The nanobody covered a mostly helical patch on MalT, an HTH-type transcriptional regulator from Thiospirochaeta perfilievii. This surface mixed hydrophobic side chains with polar and positively charged ones, and included a short loop. All structures and binding effects described here were computed, and none has been checked at the bench.

Target sequence: MILSAISDKKYKLIREYNLSIREVEIVELIVNGLSNNEIGSHLMISTSTVKKHVYNIFTKLNVGSRAQLILQVNRT

Starting nanobody: EVQLQESGGGLVQAGGSLRLSCAASGRTSSIYEMGWFRQAPGKEREFVAEINWKDGSTYYADSVKGRFTISRDNAKNTVYLQMNSLKPEDTAVYYCAALEDPTEGFKYWGQGTQVTVSS

Modelled complex:
């Protein structure tokens, strides 16, 4: 179970922003350097579906780009 | 297709200032944001700053907040990085970058300009 590898602190902080389990998976993959296309292949969903998730994650975390997301998550 | 060209790098004493420029050419109407990254020897490339092309909003890495300022001149398709209070740890190759879609990573990259801060 890949979710068990996420620290309790990081997982709790992501959950405080109402991220779904899928959104937590996508944040983890972004932090590990995967592109939207690579995330789509990994999760067996379209790149456009990944982009919709990424956009929703940005809104929930109040960030405007992948670079901001990565910095925010690494601080949390 | 966007081409980016940095300039303004050089050698500067600690505590000094330097201003980097990055001129964009090609299909510049597709640019959503521009930004700066840097890479020191033996380290991974790290984010420095970015600016939204339309509304001018900015975002900075913690290590440079209060010392560096990103700005833009849309008429010249150019972004600037004003670097003040420079430290030896700011020594790196600085890369200009541009992105078209904020959900994606930066797509276009310059060749880099060396900044060396002597103690």
């Amino acid at each position: 179970m890949i979710l068990s590898a996420i620290s309790d602190k990081k997982y709790k902080l992501i959950r405080e922003y109402n991220l779904s389990i899928r959104e937590v998976e996508i944040v983890e993959l972004i932090v590990n350097g995967l592109s939207n296309n690579e995330i789509g292949s990994h999760l067996m969903i379209s790149t456009s579906t990944v982009k919709k998730h990424v956009y929703n994650i940005f809104t929930k975390l109040n960030v405007g780009s992948r670079a901001q997301l990565i910095l925010q998550v690494n601080r949390t | 297709e966007v081409q980016l060209q940095e300039s303004g790098g050089g050698l500067v004493q600690a505590g000094g200032s330097l201003r980097l420029s990055c001129a964009a050419s090609g299909r510049t109407s597709s640019i959503y944001e521009m930004g700066w990254f840097r890479q020191a020897p033996g380290k991974e490339r790290e984010f420095v700053a970015e600016i939204n092309w339309k509304d001018g909003s900015t975002y900075y890495a913690d290590s440079v907040k209060g010392r560096f300022t990103i700005s833009r001149d849309n008429a010249k398709n150019t972004v600037y990085l004003q670097m003040n209070s420079l430290k030896p740890e700011d020594t790196a190759v600085y890369y200009c970058a541009a992105l078209e879609d904020p959900t994606e990573g930066f797509k276009y990259w310059g060749q880099g300009t060396q900044v060396t801060v002597s103690s």

Numbering runs sequentially along each chain, without an antibody scheme. At the start, the binder's CDR3 residues 101 to 104 lay against target N36, K51, V54, Y55 and R66. Its CDR2 residues E50 and Y59, with framework F47 and D62, covered the target from S65 to R75. Each design was built on the best so far, called the baseline.

## Design 1: Y59N, D101R, E104K

The Y59N, D101R, E104K variant was predicted to be a far worse binder than the starting baseline, and could not be placed reliably. Binder D101 and E104 had formed salt bridges with target K51, so reversing their charges plausibly caused repulsion. However, the ring of binder Y59, which had rested against target Q68 and L71, disappeared too.

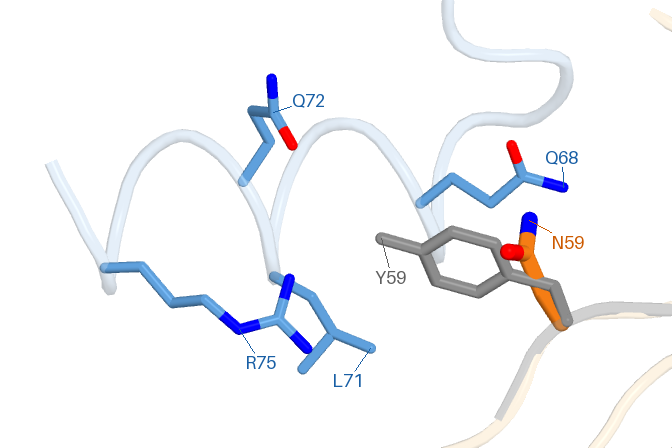
Y59N overlaid on the earlier pose near target Q68, L71 and R75, with the old side chain gray, the new one orange and target residues blue. These views use one predicted model apiece and draw its polar contacts as dashes; only those that persist from model to model count as bonds in the text.

## Design 2: Y59S, P102L, G105T

With Y59S, P102L and G105T, predicted affinity decreased. The nanobody adopted a different pose, its S59 grazing target T47 and K51 and its T105 grazing M44 and I45. Binder P102 had shared a backbone hydrogen bond with target R66, whereas leucine found no lasting partner.

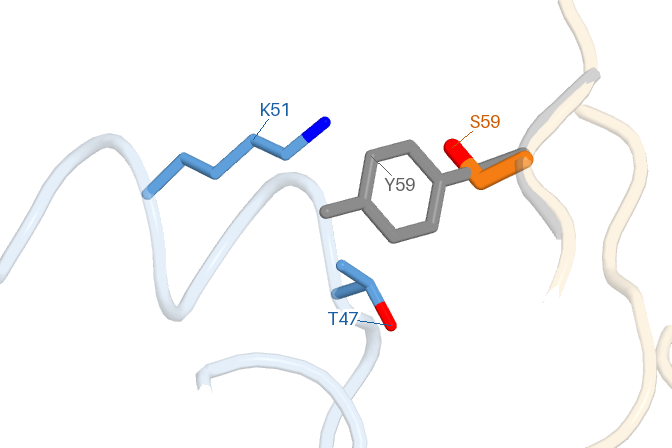
Y59S near target T47 and K51, with the old binder overlaid on the new pose.

## Design 3: T103N

Once T103N was introduced, the nanobody became a far weaker binder in the prediction, with no dependable placement. This CDR3 threonine had nestled against target V54 and Y55 while its backbone hydrogen-bonded to N36 and R66. Asparagine is longer and more polar, probably a poor match for that hydrophobic spot.

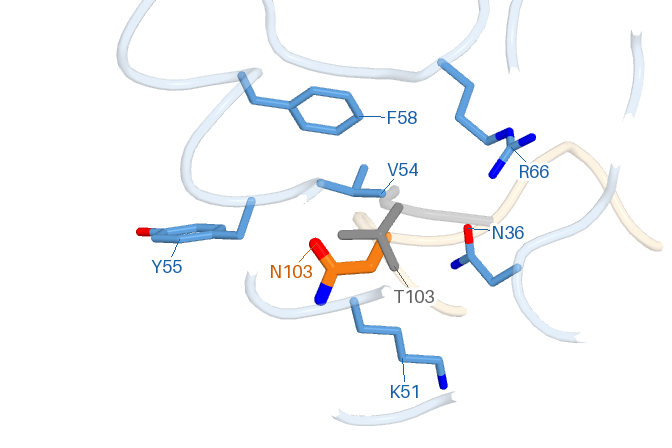
T103N overlaid on the earlier pose among target N36, V54, Y55 and R66.

## Design 4: P102T

The P102T variant's computed affinity appeared far lower than the baseline's, and its position on the target was uncertain. Proline restricts the backbone, so it may have held CDR3 in shape for the hydrogen bond to target R66.

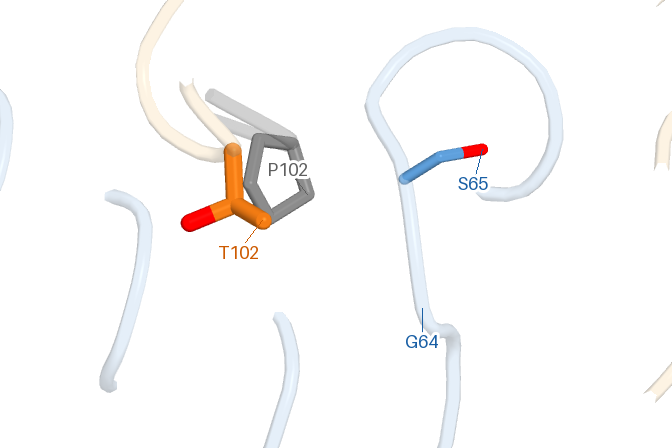
P102T overlaid on the earlier pose beside target G64 and S65.

## Design 5: K107E

Swapping in K107E gave a stronger predicted binder, which became the baseline. Neither side chain at this CDR3 position touched the target consistently, so contacts did not explain the gain. Extra negative charge may have suited the target's basic surface at a distance.

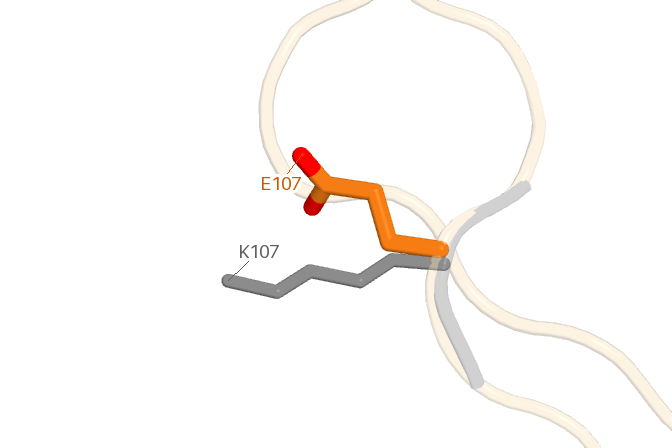
K107E, with no target residue close enough to draw.

## Design 6: Y59L

Against MalT, Y59L was modelled as a far worse binder than the baseline. Leucine still lay against target Q68 and L71 and added A67, but could not replace tyrosine's hydrogen bond to R75. Binder E50 also lost its bond to target Q68. Hydrophobic contact alone was apparently insufficient here.

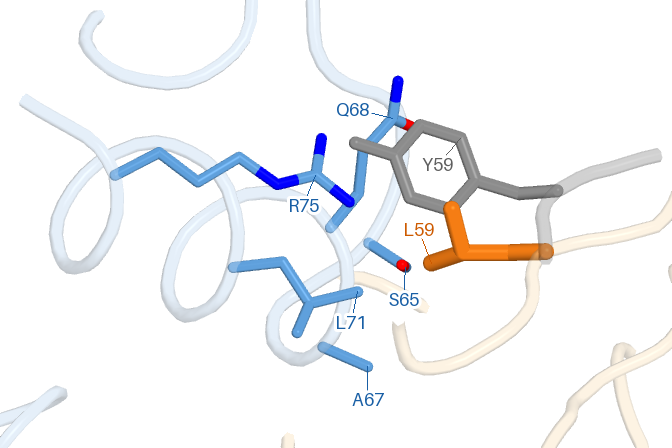
Y59L beside target A67, Q68, L71 and R75.

## Design 7: G105P, F106Y, E107K

Predicted affinity fell sharply with G105P, F106Y and E107K, and no convincing pose emerged. These CDR3 positions had offered only a glancing contact, from G105 to target R66. Proline may have distorted the loop, and E107K undid the earlier gain, but their effects were not separated.

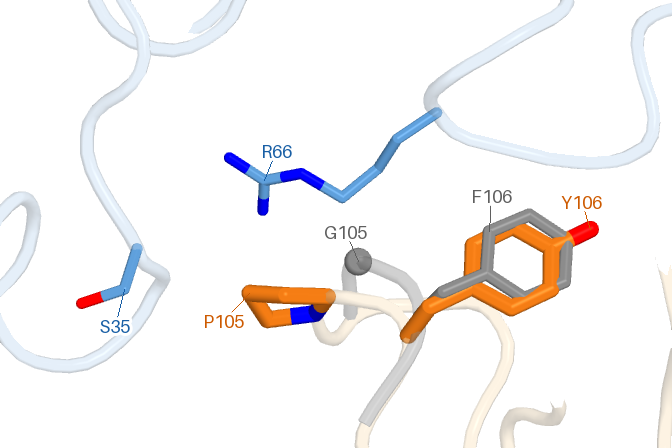
F106Y and G105P overlaid on the earlier pose near target S35 and R66.

## Design 8: E33L

With E33L in place, the nanobody became a tighter predicted binder and the new baseline. In CDR1, glutamate had skimmed target G64, S65 and Q68, while leucine skimmed only G64 and S65. Binder T103 also lost contact with target Y55. The contacts offered no clear explanation, though removing an unpaired charge from the interface edge might have helped.

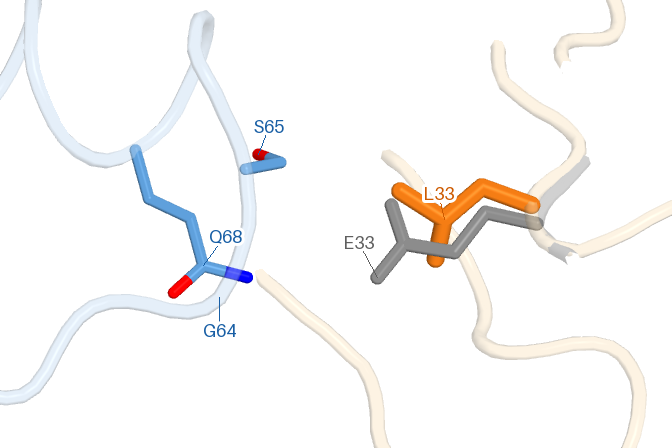
E33L near target G64, S65 and Q68.

## Design 9: S29D

The S29D variant's modelled affinity seemed about the same, and the baseline was kept. Neither residue at this CDR1 position engaged the target steadily, although binder T103 regained contact with target Y55.

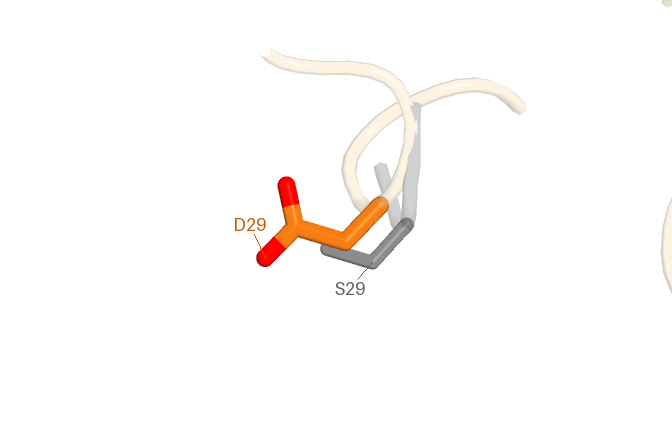
S29D, with no target residue within drawing range.

## Design 10: E50F, P102Y, G105K

Putting in E50F, P102Y and G105K left a far weaker predicted binder that lacked a reliable pose. Phenylalanine could not reproduce binder E50's hydrogen bonds to target S65 and Q68. The design also removed the CDR3 proline and put a positive charge near target R66, so any of the mutations could have contributed.

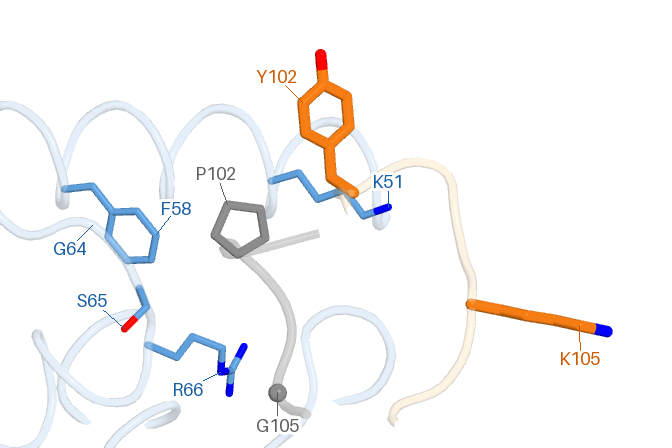
P102Y and G105K overlaid on the earlier pose near target F58, S65 and R66.

## Design 11: F106Y

F106Y alone was predicted to be about as good a binder as the baseline, and was not kept. Phenylalanine had only brushed target A67, so tyrosine's lack of steady contact presumably cost little.

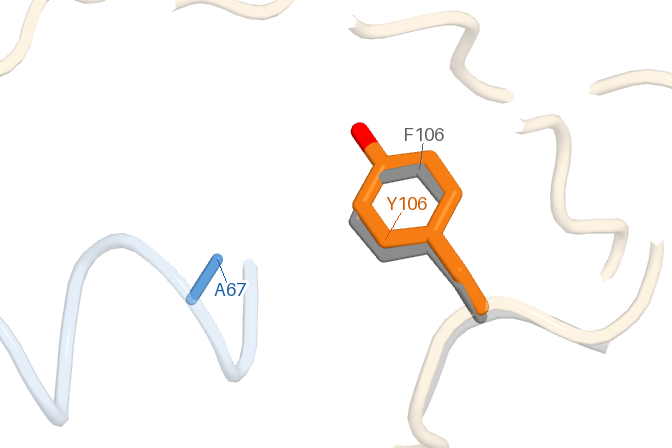
F106Y beside target A67.

## Design 12: Y59T, T103S, E104T

Expected affinity dropped with Y59T, T103S and E104T. Binder S103 preserved the backbone bonds to target N36 and R66, but T104 lost the salt bridge to K51 and the hydrogen bond to N36. Binder T59 bonded to target Q68 instead of R75. Elsewhere, binder D101 gained a hydrogen bond to target Y55, while binder E50 and P102 lost theirs to Q68 and R66, respectively.

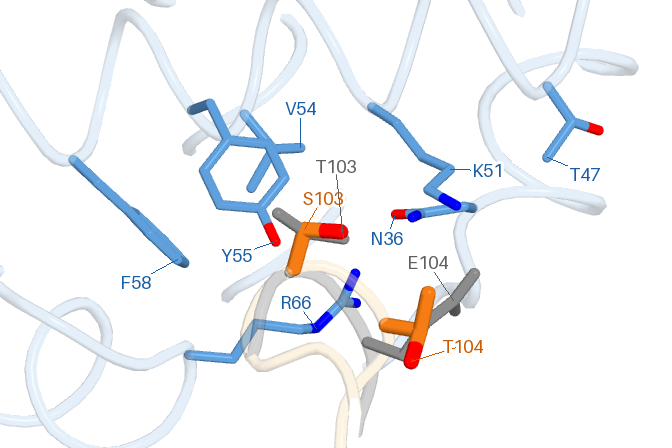
T103S and E104T among target N36, K51, V54, Y55 and R66.

## Design 13: E100D, G105A, F106Y

Once E100D, G105A and F106Y went in, predicted binding tightened, and all were carried into the baseline. Binder D100 made no steady contact, while A105 and Y106 only grazed target R66 and A67, like their predecessors. Their neighbours gained instead: binder P102 settled against target S65, and T103 against Y55 and F58. Together, the mutations may have seated CDR3 more snugly.

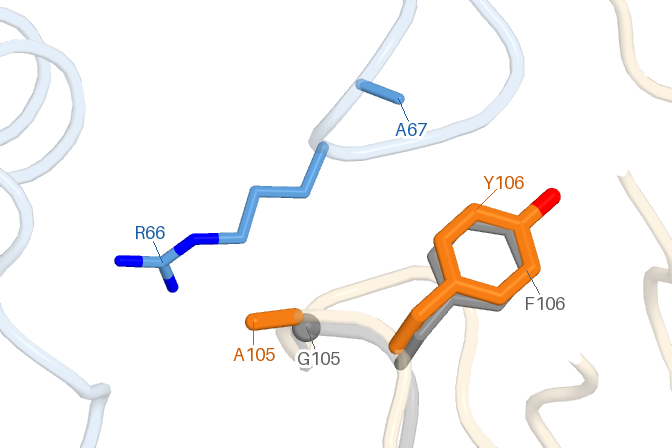
G105A and F106Y near target R66 and A67.

## Design 14: P102L

The P102L variant's predicted affinity looked far lower than the baseline's. Proline had fitted against target Y55 and S65 with a backbone bond to R66, whereas leucine only skirted F58 and G64 to R66. Binder T103 also lost target F58, suggesting that the disturbance spread along the loop.

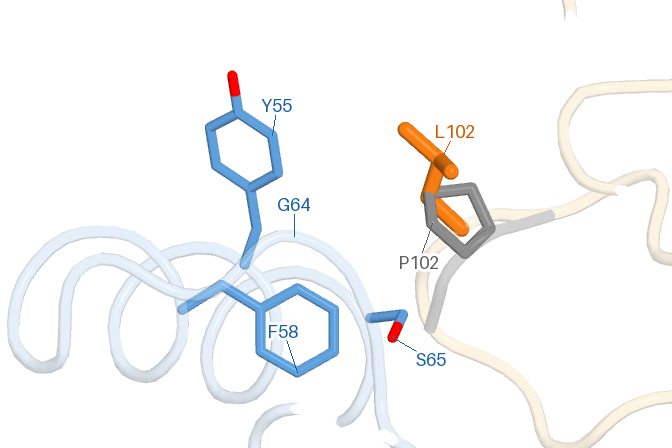
P102L beside target Y55, F58, G64 and S65.

## Design 15: P102V

Substituting P102V produced a far weaker binder in the model, without a trustworthy pose. Valine is hydrophobic and close to proline in size, yet fared poorly, as threonine and leucine had. That pointed to the ring's shape and backbone constraint as the likely requirement.

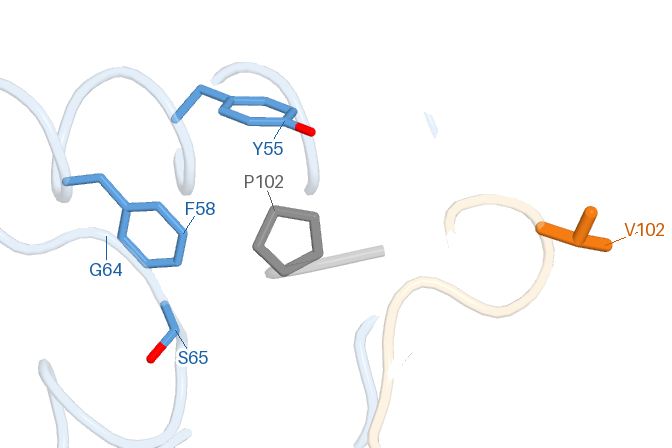
P102V overlaid on the earlier pose near target Y55, F58 and S65.

## Design 16: E104N

Toward MalT, E104N was a worse predicted binder than the baseline. Asparagine kept a hydrogen bond to target N36 but lost glutamate's close fit against it, and binder T103 lost target F58. Length or charge may have mattered, although E104 no longer formed a salt bridge with target K51 in this baseline.

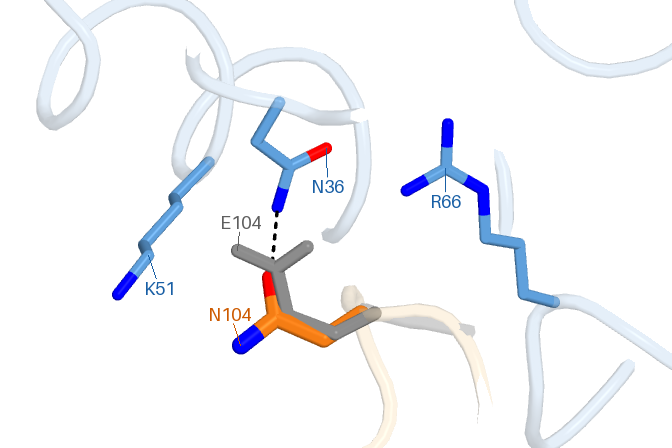
E104N near target N36, K51 and R66.

## Design 17: E50S

Computed affinity decreased steeply with E50S. Serine retained the hydrogen bond to target Q68 but not to S65. Binder Y59 also lost its bond to target R75, and binder P102 and T103 lost their fit against S65 and F58. Glutamate's longer reach may have kept both CDR2 and CDR3 aligned on the target.

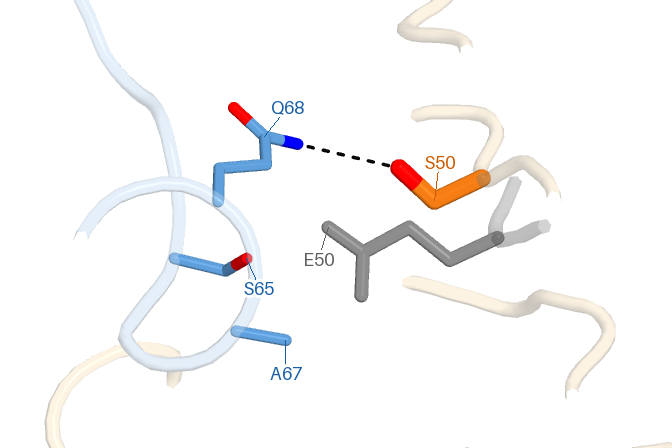
E50S beside target S65, A67 and Q68.

## Design 18: Y32D

After Y32D, predicted binding was neither appreciably tighter nor weaker, and the baseline stayed. This CDR1 position had no persistent target contact before or after, which probably explained its tolerance.

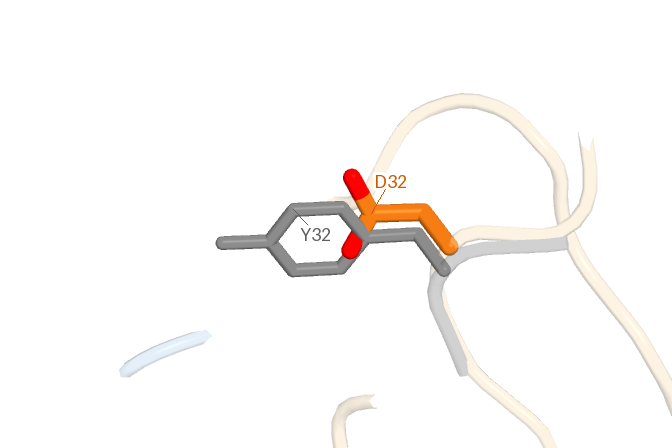
Y32D, with no target residue near enough to show.

## Design 19: L33I, E104D, Y106M

With L33I, E104D and Y106M, modelled affinity appeared far lower than the baseline's. Binder I33 still skimmed target G64 and S65, and M106 made no steady contact. Binder D104 bonded to the backbone of target N36 and gained a salt bridge with R66. However, binder P102 lost its hold on target S65 and R66, and Y59 its bond to R75. The shorter acid may have pulled CDR3 out of position, but it was never tried alone.

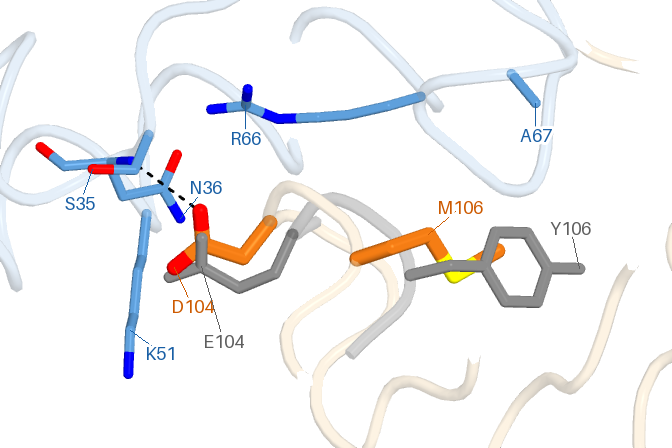
E104D and Y106M near target N36, K51, R66 and A67.

## The final design

Design 13 was the best overall, carrying E33L, E100D, G105A, F106Y and K107E. It was predicted to bind far better than the start, with a confidently modelled interface.

Final sequence: EVQLQESGGGLVQAGGSLRLSCAASGRTSSIYLMGWFRQAPGKEREFVAEINWKDGSTYYADSVKGRFTISRDNAKNTVYLQMNSLKPEDTAVYYCAALDDPTEAYEYWGQGTQVTVSS

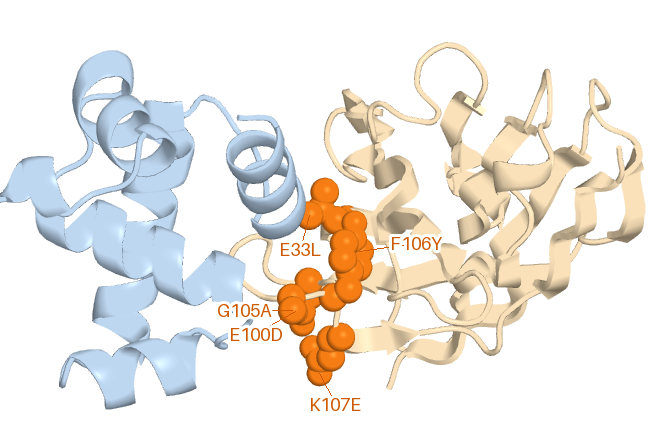
The final complex, with the target pale blue, the binder pale orange and side chains that differ from the start as orange spheres.

The predictions favored a CDR3 with proline at 102, threonine at 103 against target V54, Y55 and F58, and glutamate at 104 beside target N36. In CDR2, they favored glutamate at 50, long enough to link target S65 and Q68, and tyrosine at 59, combining a ring against L71 with a hydrogen bond to R75. Binder D101 and D62 paired with target K51 and R75, and binder F47 covered A67 and L71, though none was mutated alone.

The predicted gains came from around this core: leucine at binder position 33, glutamate at 107, and the combined mutations at 100, 105 and 106. The models argued against replacing P102, putting asparagine at 103 or shortening the side chains at 50, 59 and 104, and, less certainly, against placing positive charges opposite target K51 and R66.